# Binder mutations at the surface of a metallo-beta-lactamase-like domain

The target is a metallo-beta-lactamase-like C-terminal domain-containing protein from Alphaproteobacteria. Its site combines a largely nonpolar helical surface with neighbouring strands and loops.

Target sequence: MLPGHRRPFHGLHTRAAELEDHHEQRCDLIRTACAVAPQTVADLVPVLFARKLDAHQMSFAFTETLAHVNRLVRRGELEPVLQDGFLAHRTSGSV

Starting binder, a 78-residue minibinder: MSKKIKLLLSLLASLTQAIENGQARTAKGFPPRFQEVVEEVEEEEDEEDEEMIKELKKEAEKAYKKFLKALEDEDEDQ

Predicted structure:
Amino acid sequence: MLPGHRRPFHGLHTRAAELEDHHEQRCDLIRTACAVAPQTVADLVPVLFARKLDAHQMSFAFTETLAHVNRLVRRGELEPVLQDGFLAHRTSGSV
Amino acid sequence: MSKKIKLLLSLLASLTQAIENGQARTAKGFPPRFQEVVEEVEEEEDEEDEEMIKELKKEAEKAYKKFLKALEDEDEDQ
Repeated sequence: MLPGHRRPFHGLHTRAAELEDHHEQRCDLIRTACAVAPQTVADLVPVLFARKLDAHQMSFAFTETLAHVNRLVRRGELEPVLQDGFLAHRTSGSV
Repeated sequence: MSKKIKLLLSLLASLTQAIENGQARTAKGFPPRFQEVVEEVEEEEDEEDEEMIKELKKEAEKAYKKFLKALEDEDEDQ
């Protein structure tokens, strides 16, 4: 990151608030993708992270994606379906 | 994303969800075949994503061990 674009970081609460705003945006992306067709977590990672990821970034992206998927399942907004022996998800509102 | 990475992520997600939902017994029909996926990933060395495949395989093995323990714990409630 360029020095001229560095933001002051003096408090942990500001960072937590930024993460909460992104959670709802990610959930919206997941719901939209799963409304079109069943999606595995692997299918959803590039939906949320639309750039090439290295191994460390992939681990974080997967964990974040899975957390959002699990949250939506608990809310009853997504339902699991089996796709070729793997767990995929689709929206549950129109069944 | 390579086919091997998609397989490993799908396996990891299925195992993790079964564990987190406390439904290892109920999810028995959903978990992918762990052994078959690991063997398929290892049959051809793919240099393109070698580091990522190695990391994801390690994570999948950890999740599989946790899944087996969750399954055993459900049986012990008998």

The binder's first helix lies across target Val41, Ala42, Met58, Phe62 and Leu66 and the strand residues Phe86 and Leu87, with hydrogen bonds reaching Asn70 and His89. Its second helix meets the strands, and its third lies by target Asp54, Ala55 and Met58.

All structures and changes in binding described here come from computation, not experiment. Each candidate is compared with the template, the best design up to that point, and mutations always refer to the binder.

## Ser10Ala

Ser10Ala is predicted to leave binding essentially unchanged. Alanine rests against target Phe86 as serine did, suggesting that the hydroxyl adds little, while binder Phe30 loses contact with target Leu87. The starting design remains the template.

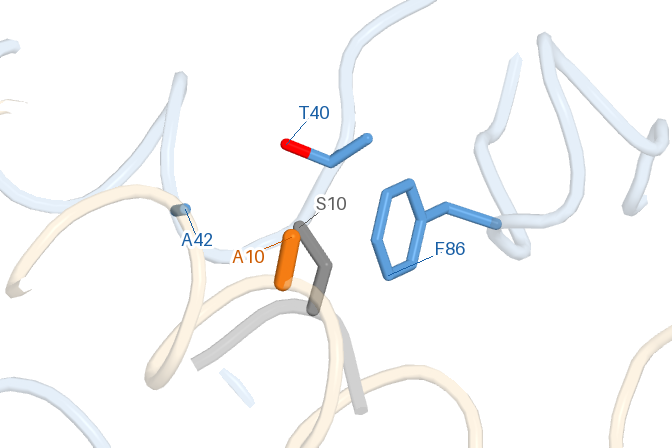
Ser10Ala near target Thr40, Ala42 and Phe86, with the old side chain gray, the new one orange and target residues blue. Throughout, dashed lines are the polar contacts of just the one model drawn; the discussion ignores those that don't recur across predictions.

## Ala13Tyr/Gln17Glu/Pro32Asn/Met52Phe

This combination is predicted to diminish binding sharply, and yields no reliable complex. In the template, Ala13 fits against target Val41 and Phe62, Gln17 hydrogen-bonds to Asn70 and His89, and Met52 lies on Asp54, Ala55 and Met58. Binder Pro32 has no stable contact. Tyrosine may be too bulky for position 13, but no mutation can be singled out, and all are discarded.

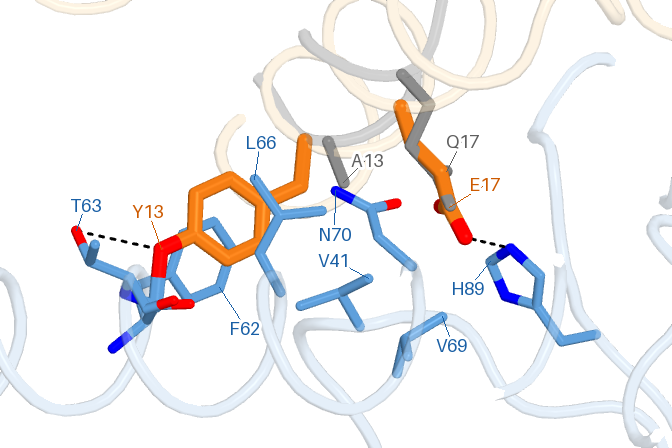
Gln17Glu and Ala13Tyr beside target Val41, Phe62, Leu66, Asn70 and His89.

## Glu20Gln

Predicted binding holds steady with Glu20Gln. The amide keeps the hydrogen bond to target Asn70, which apparently needs no negative charge. Binder Phe30 again leaves target Leu87, and the template stays as it is.

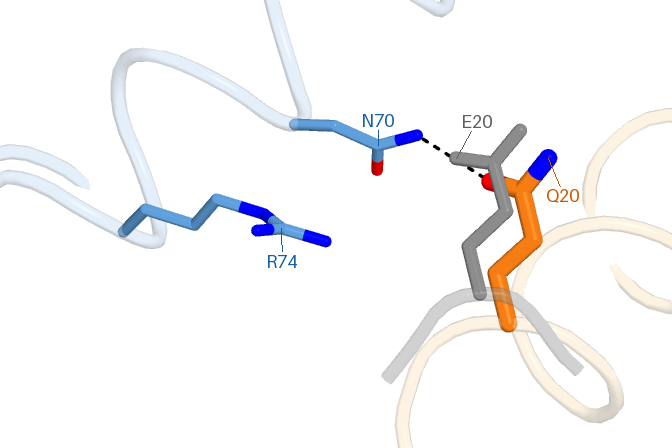
Glu20Gln near target Asn70 and Arg74.

## Leu9Ile/Ala13Leu/Glu51Thr

Together, these mutations are predicted to diminish binding severely, leaving the binder without a credible placement. Leu9 previously met target Ala42, Met58 and Phe62, while Glu51 only grazed Ala55. Enlarging Ala13 against target Val41 and Phe62 is again a possible cause, though an unproven one. None is retained.

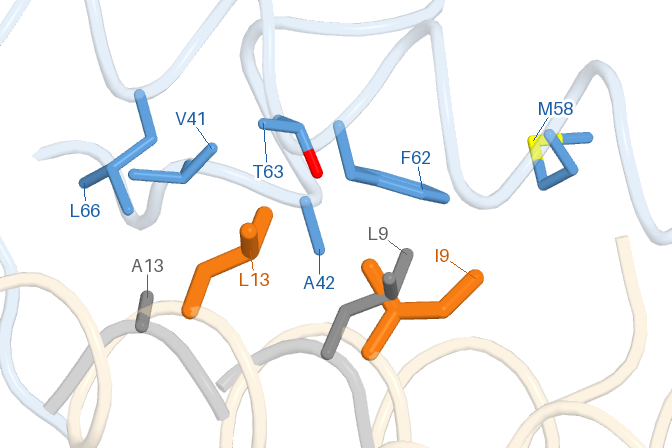
Leu9Ile and Ala13Leu among target Val41, Ala42, Met58 and Phe62.

## Ser10Ala/Ala18Leu/Phe30Ile

This candidate is predicted to boost binding and becomes the template. Leu18 reaches target Leu87, where alanine had no lasting contact, and Ile30 trades phenylalanine's contacts with Leu82 and Leu87 for Gly85. Ala10 touches target Thr40 as well as Phe86, and binder Leu11 and Ser14 also settle against Phe86. Because Ser10Ala alone was neutral, the other mutations probably contribute, perhaps by covering the nonpolar strand surface more closely.

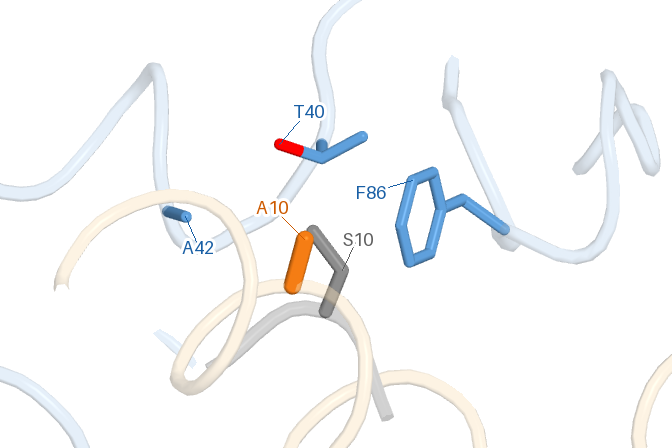
Ser10Ala beside target Thr40, Ala42 and Phe86.

## Ile30Asn

Ile30Asn makes no appreciable difference to predicted binding. Asparagine only brushes target Leu82 and Gly85, and binder Arg33 loses its packing against Phe86. Close nonpolar contact from position 30 thus seems dispensable. The template keeps isoleucine.

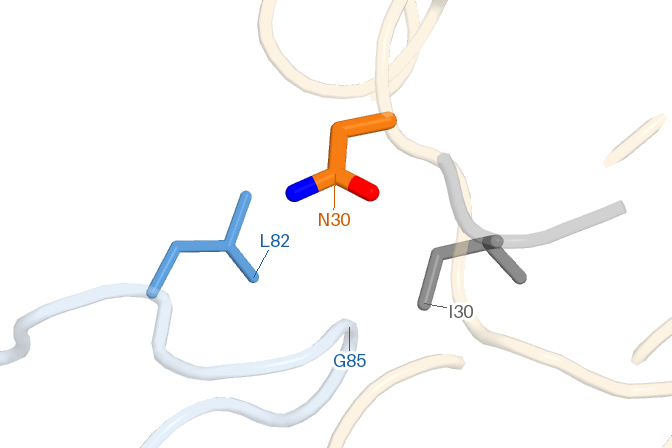
Ile30Asn near target Leu82 and Gly85, with the old binder superimposed on the new pose.

## Gln17Ile

A boost in binding is predicted for Gln17Ile. Isoleucine keeps the contacts with target Leu66 and Leu87 but gives up the hydrogen bonds to Asn70 and His89, and binder Ser14 comes off Phe86. A hydrocarbon side chain plausibly suits the two leucines better, since burying an amide costs it its bonds to water. The mutation enters the template.

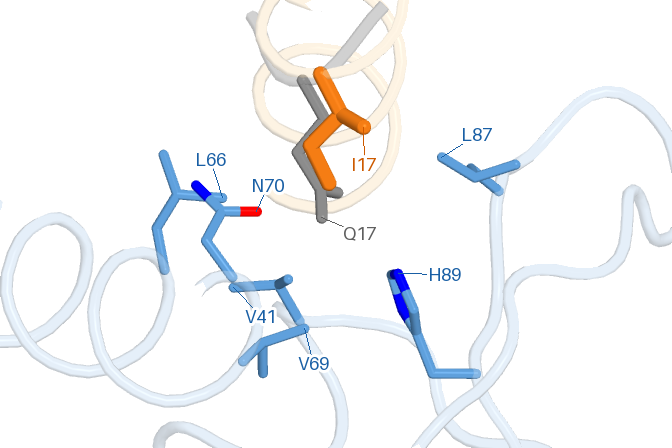
Gln17Ile among target Leu66, Asn70, Leu87 and His89.

## Lys6Arg/Leu9Ile/Glu48Gln/Leu56Phe

These mutations are predicted to boost binding, and all are carried forward. Ile9 adds target Val41 to leucine's partners Ala42, Met58 and Phe62. Phe56 reaches target Met58 and Phe62, where leucine had no stable contact. Arg6 and Gln48 merely skim target Ala42 and Lys52, respectively. Binder Met1 gains target Met58, while Ala10 loses Thr40.

Fuller burial of Met58 and Phe62 is a likely explanation, although the credit cannot be divided. Ile9 is tolerated here, which shifts suspicion in the earlier Leu9Ile combination toward its companions.

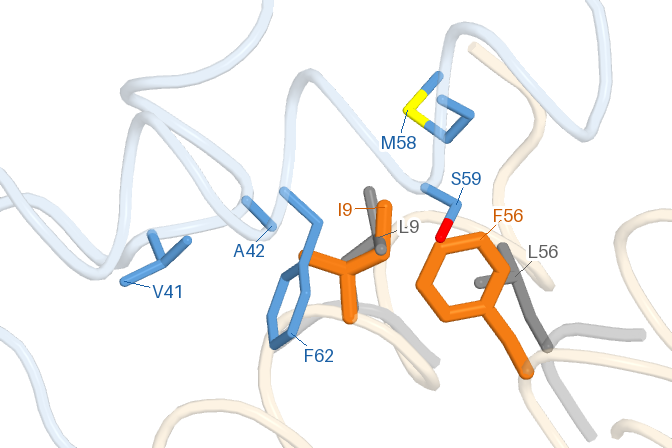
Leu9Ile and Leu56Phe around target Val41, Ala42, Met58 and Phe62.

## Met52Leu

Met52Leu is predicted to diminish binding. Leucine retains target Ala55 and Met58 but loses Asp54, and the salt bridge from binder Arg33 to target Asp84 disappears. The longer, unbranched methionine may follow this surface more easily, and it stays in the template.

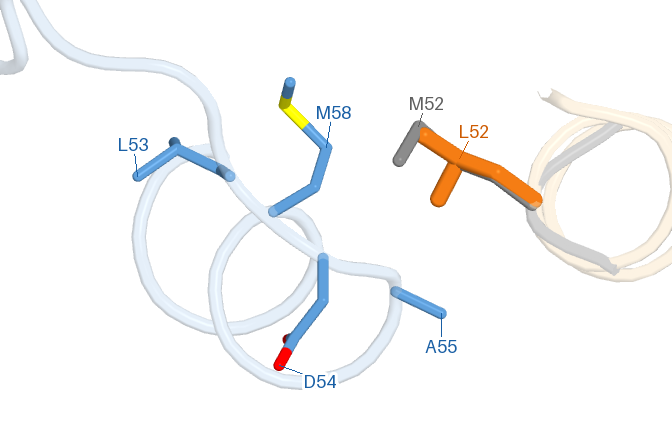
Met52Leu beside target Asp54, Ala55 and Met58.

## Leu18Gln

With Leu18Gln, predicted binding diminishes. Glutamine makes only glancing contact with target Leu87, which leucine covered. Binder Ala27 also leaves target Leu82, and Arg33 loses its salt bridge to Asp84. The result suggests that position 18 needs a nonpolar side chain, and leucine is kept.

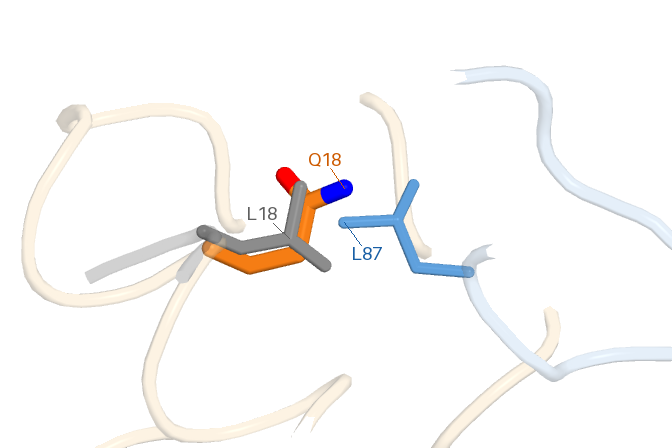
Leu18Gln next to target Leu87.

## Leu7Phe

Leu7Phe is expected to diminish binding and is not adopted. Both side chains lie against target Phe86, so the contacts do not explain the loss. An aromatic partner is not automatically the better match for an aromatic residue.

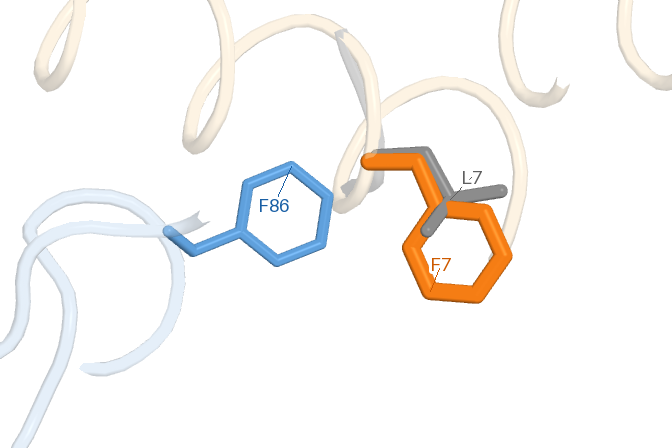
Leu7Phe next to target Phe86.

## Met1Ile/Leu7Phe/Ser14Val/Arg33Val

The prediction for this set is greatly diminished binding, with no dependable pose. In the template, Met1 touches target Val45, Pro46 and Met58, and Leu7 touches Phe86. Ser14 and Arg33 hydrogen-bond to the backbones of target Leu87 and Asp84, respectively, which valine side chains cannot do. Losing these bonds may compound the cost of Leu7Phe, but the effects are not separable. The template is unchanged.

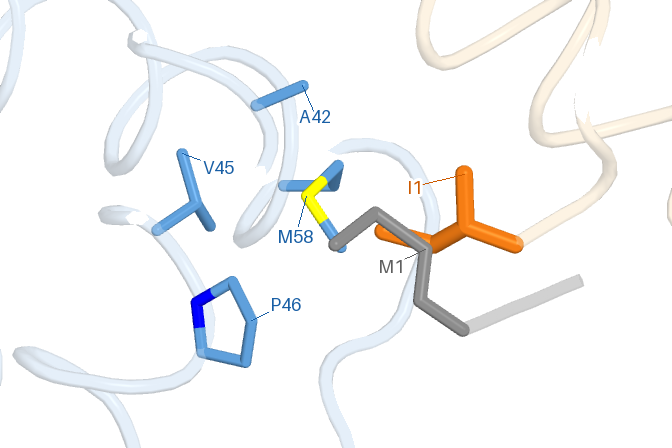
Met1Ile near target Ala42, Val45, Pro46 and Met58.

## Leu12Asp

Leu12Asp alone is predicted to diminish binding drastically, and no trustworthy complex emerges. Leucine lay against target Phe62, where a short, charged carboxylate would probably lose water contacts without finding a polar partner. The mutation is rejected.

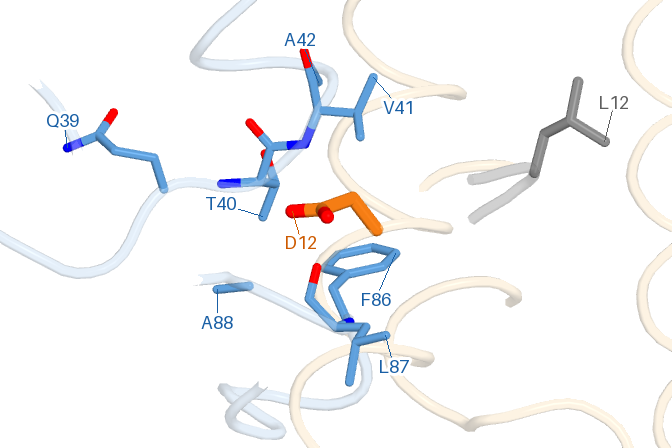
Leu12Asp, with the variant superimposed on the earlier design's pose and target Val41, Ala42, Phe86 and Leu87 among the residues drawn.

## Asp77Ala

Asp77Ala is predicted to boost binding and joins the template. Neither residue makes a stable target contact, and the salt bridge from binder Arg33 to target Asp84 is lost, so the contacts offer no explanation. Removing a charge from the binder's acidic end might act indirectly. The salt bridge, at least, appears inessential.

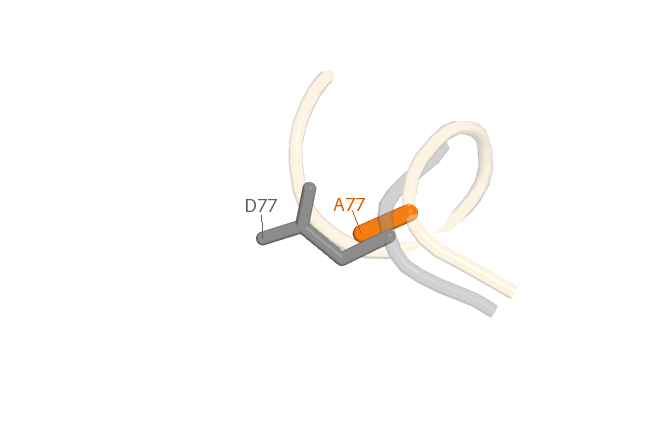
Asp77Ala, with no target residue close enough to be drawn.

## Leu12Gln

A steep fall in binding is predicted for Leu12Gln, which is set aside. Glutamine still touches target Phe62, and binder Glu20 gains a hydrogen bond to Asn70, but Ala27 and Glu51 lose target Leu82 and Ala55, respectively. Taken with Leu12Asp, this suggests that Phe62 needs a nonpolar neighbour, and that even an uncharged polar one is costly.

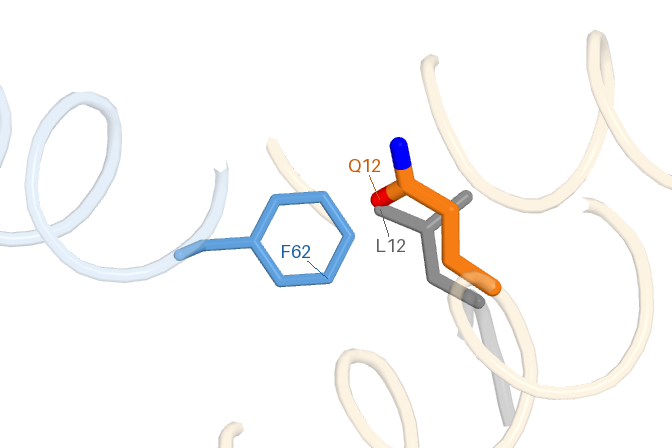
Leu12Gln against target Phe62.

## Ala10Leu/Leu12Trp/Ala13Gly/Ile17Lys

This combination is predicted to diminish binding heavily and gives no convincing pose. It alters the template's contacts with target Phe86 (Ala10), Phe62 (Leu12 and Ala13), Val41 (Ala13), and Leu66 and Leu87 (Ile17). Added bulk, a helix-loosening glycine or a charge between leucines could each be responsible. None is carried forward.

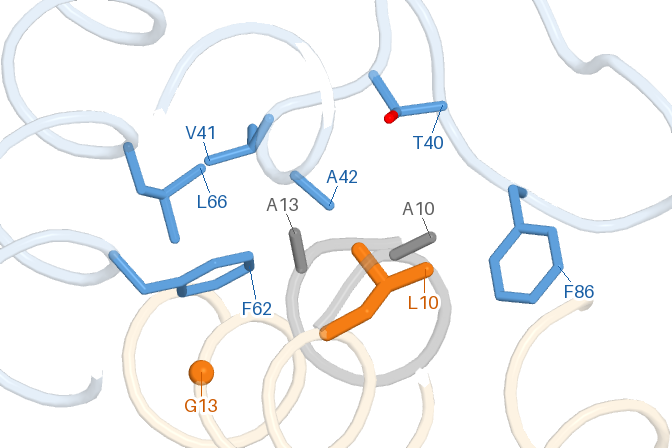
Ala10Leu and Ala13Gly near target Val41, Phe62, Leu66 and Phe86.

## The resulting design and what the target favors

The best design is the template established by Asp77Ala. It carries Lys6Arg/Leu9Ile/Ser10Ala/Gln17Ile/Ala18Leu/Phe30Ile/Glu48Gln/Leu56Phe/Asp77Ala and is predicted to bind far better than the starting design, with a confidently modelled interface.

Final binder sequence: MSKKIRLLIALLASLTILIENGQARTAKGIPPRFQEVVEEVEEEEDEQDEEMIKEFKKEAEKAYKKFLKALEDEDEAQ

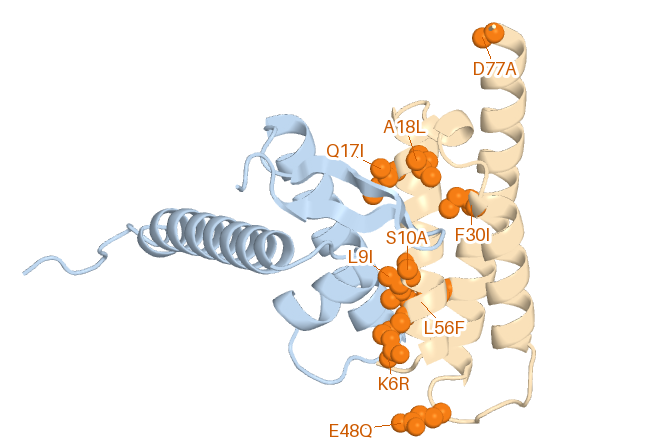
The whole final complex, with the target pale blue, the binder pale orange and side chains that differ from the start as orange spheres.

The predictions favor a closely fitting nonpolar face on the binder's first helix. Single mutations give the clearest support to Leu12 against target Phe62, Ile17 against Leu66 and Leu87, Leu18 against Leu87, and Leu7 against Phe86. On the third helix, Met52 is preferred to leucine beside target Asp54, Ala55 and Met58. Binder Ile9 and Phe56 extend the cover over target Met58 and Phe62, though their support comes from a combined change.

With less certainty, the predictions favor small residues at binder positions 10 and 13, and keeping Ser14 and Arg33 for their hydrogen bonds to the target backbone. Positions 20 and 30 tolerate the amides tried, and alanine is favored at 77 for reasons that remain unclear. The changes to avoid are polar side chains at 12 and 18, phenylalanine at 7 and, probably, bulk at 13 or charge at 17.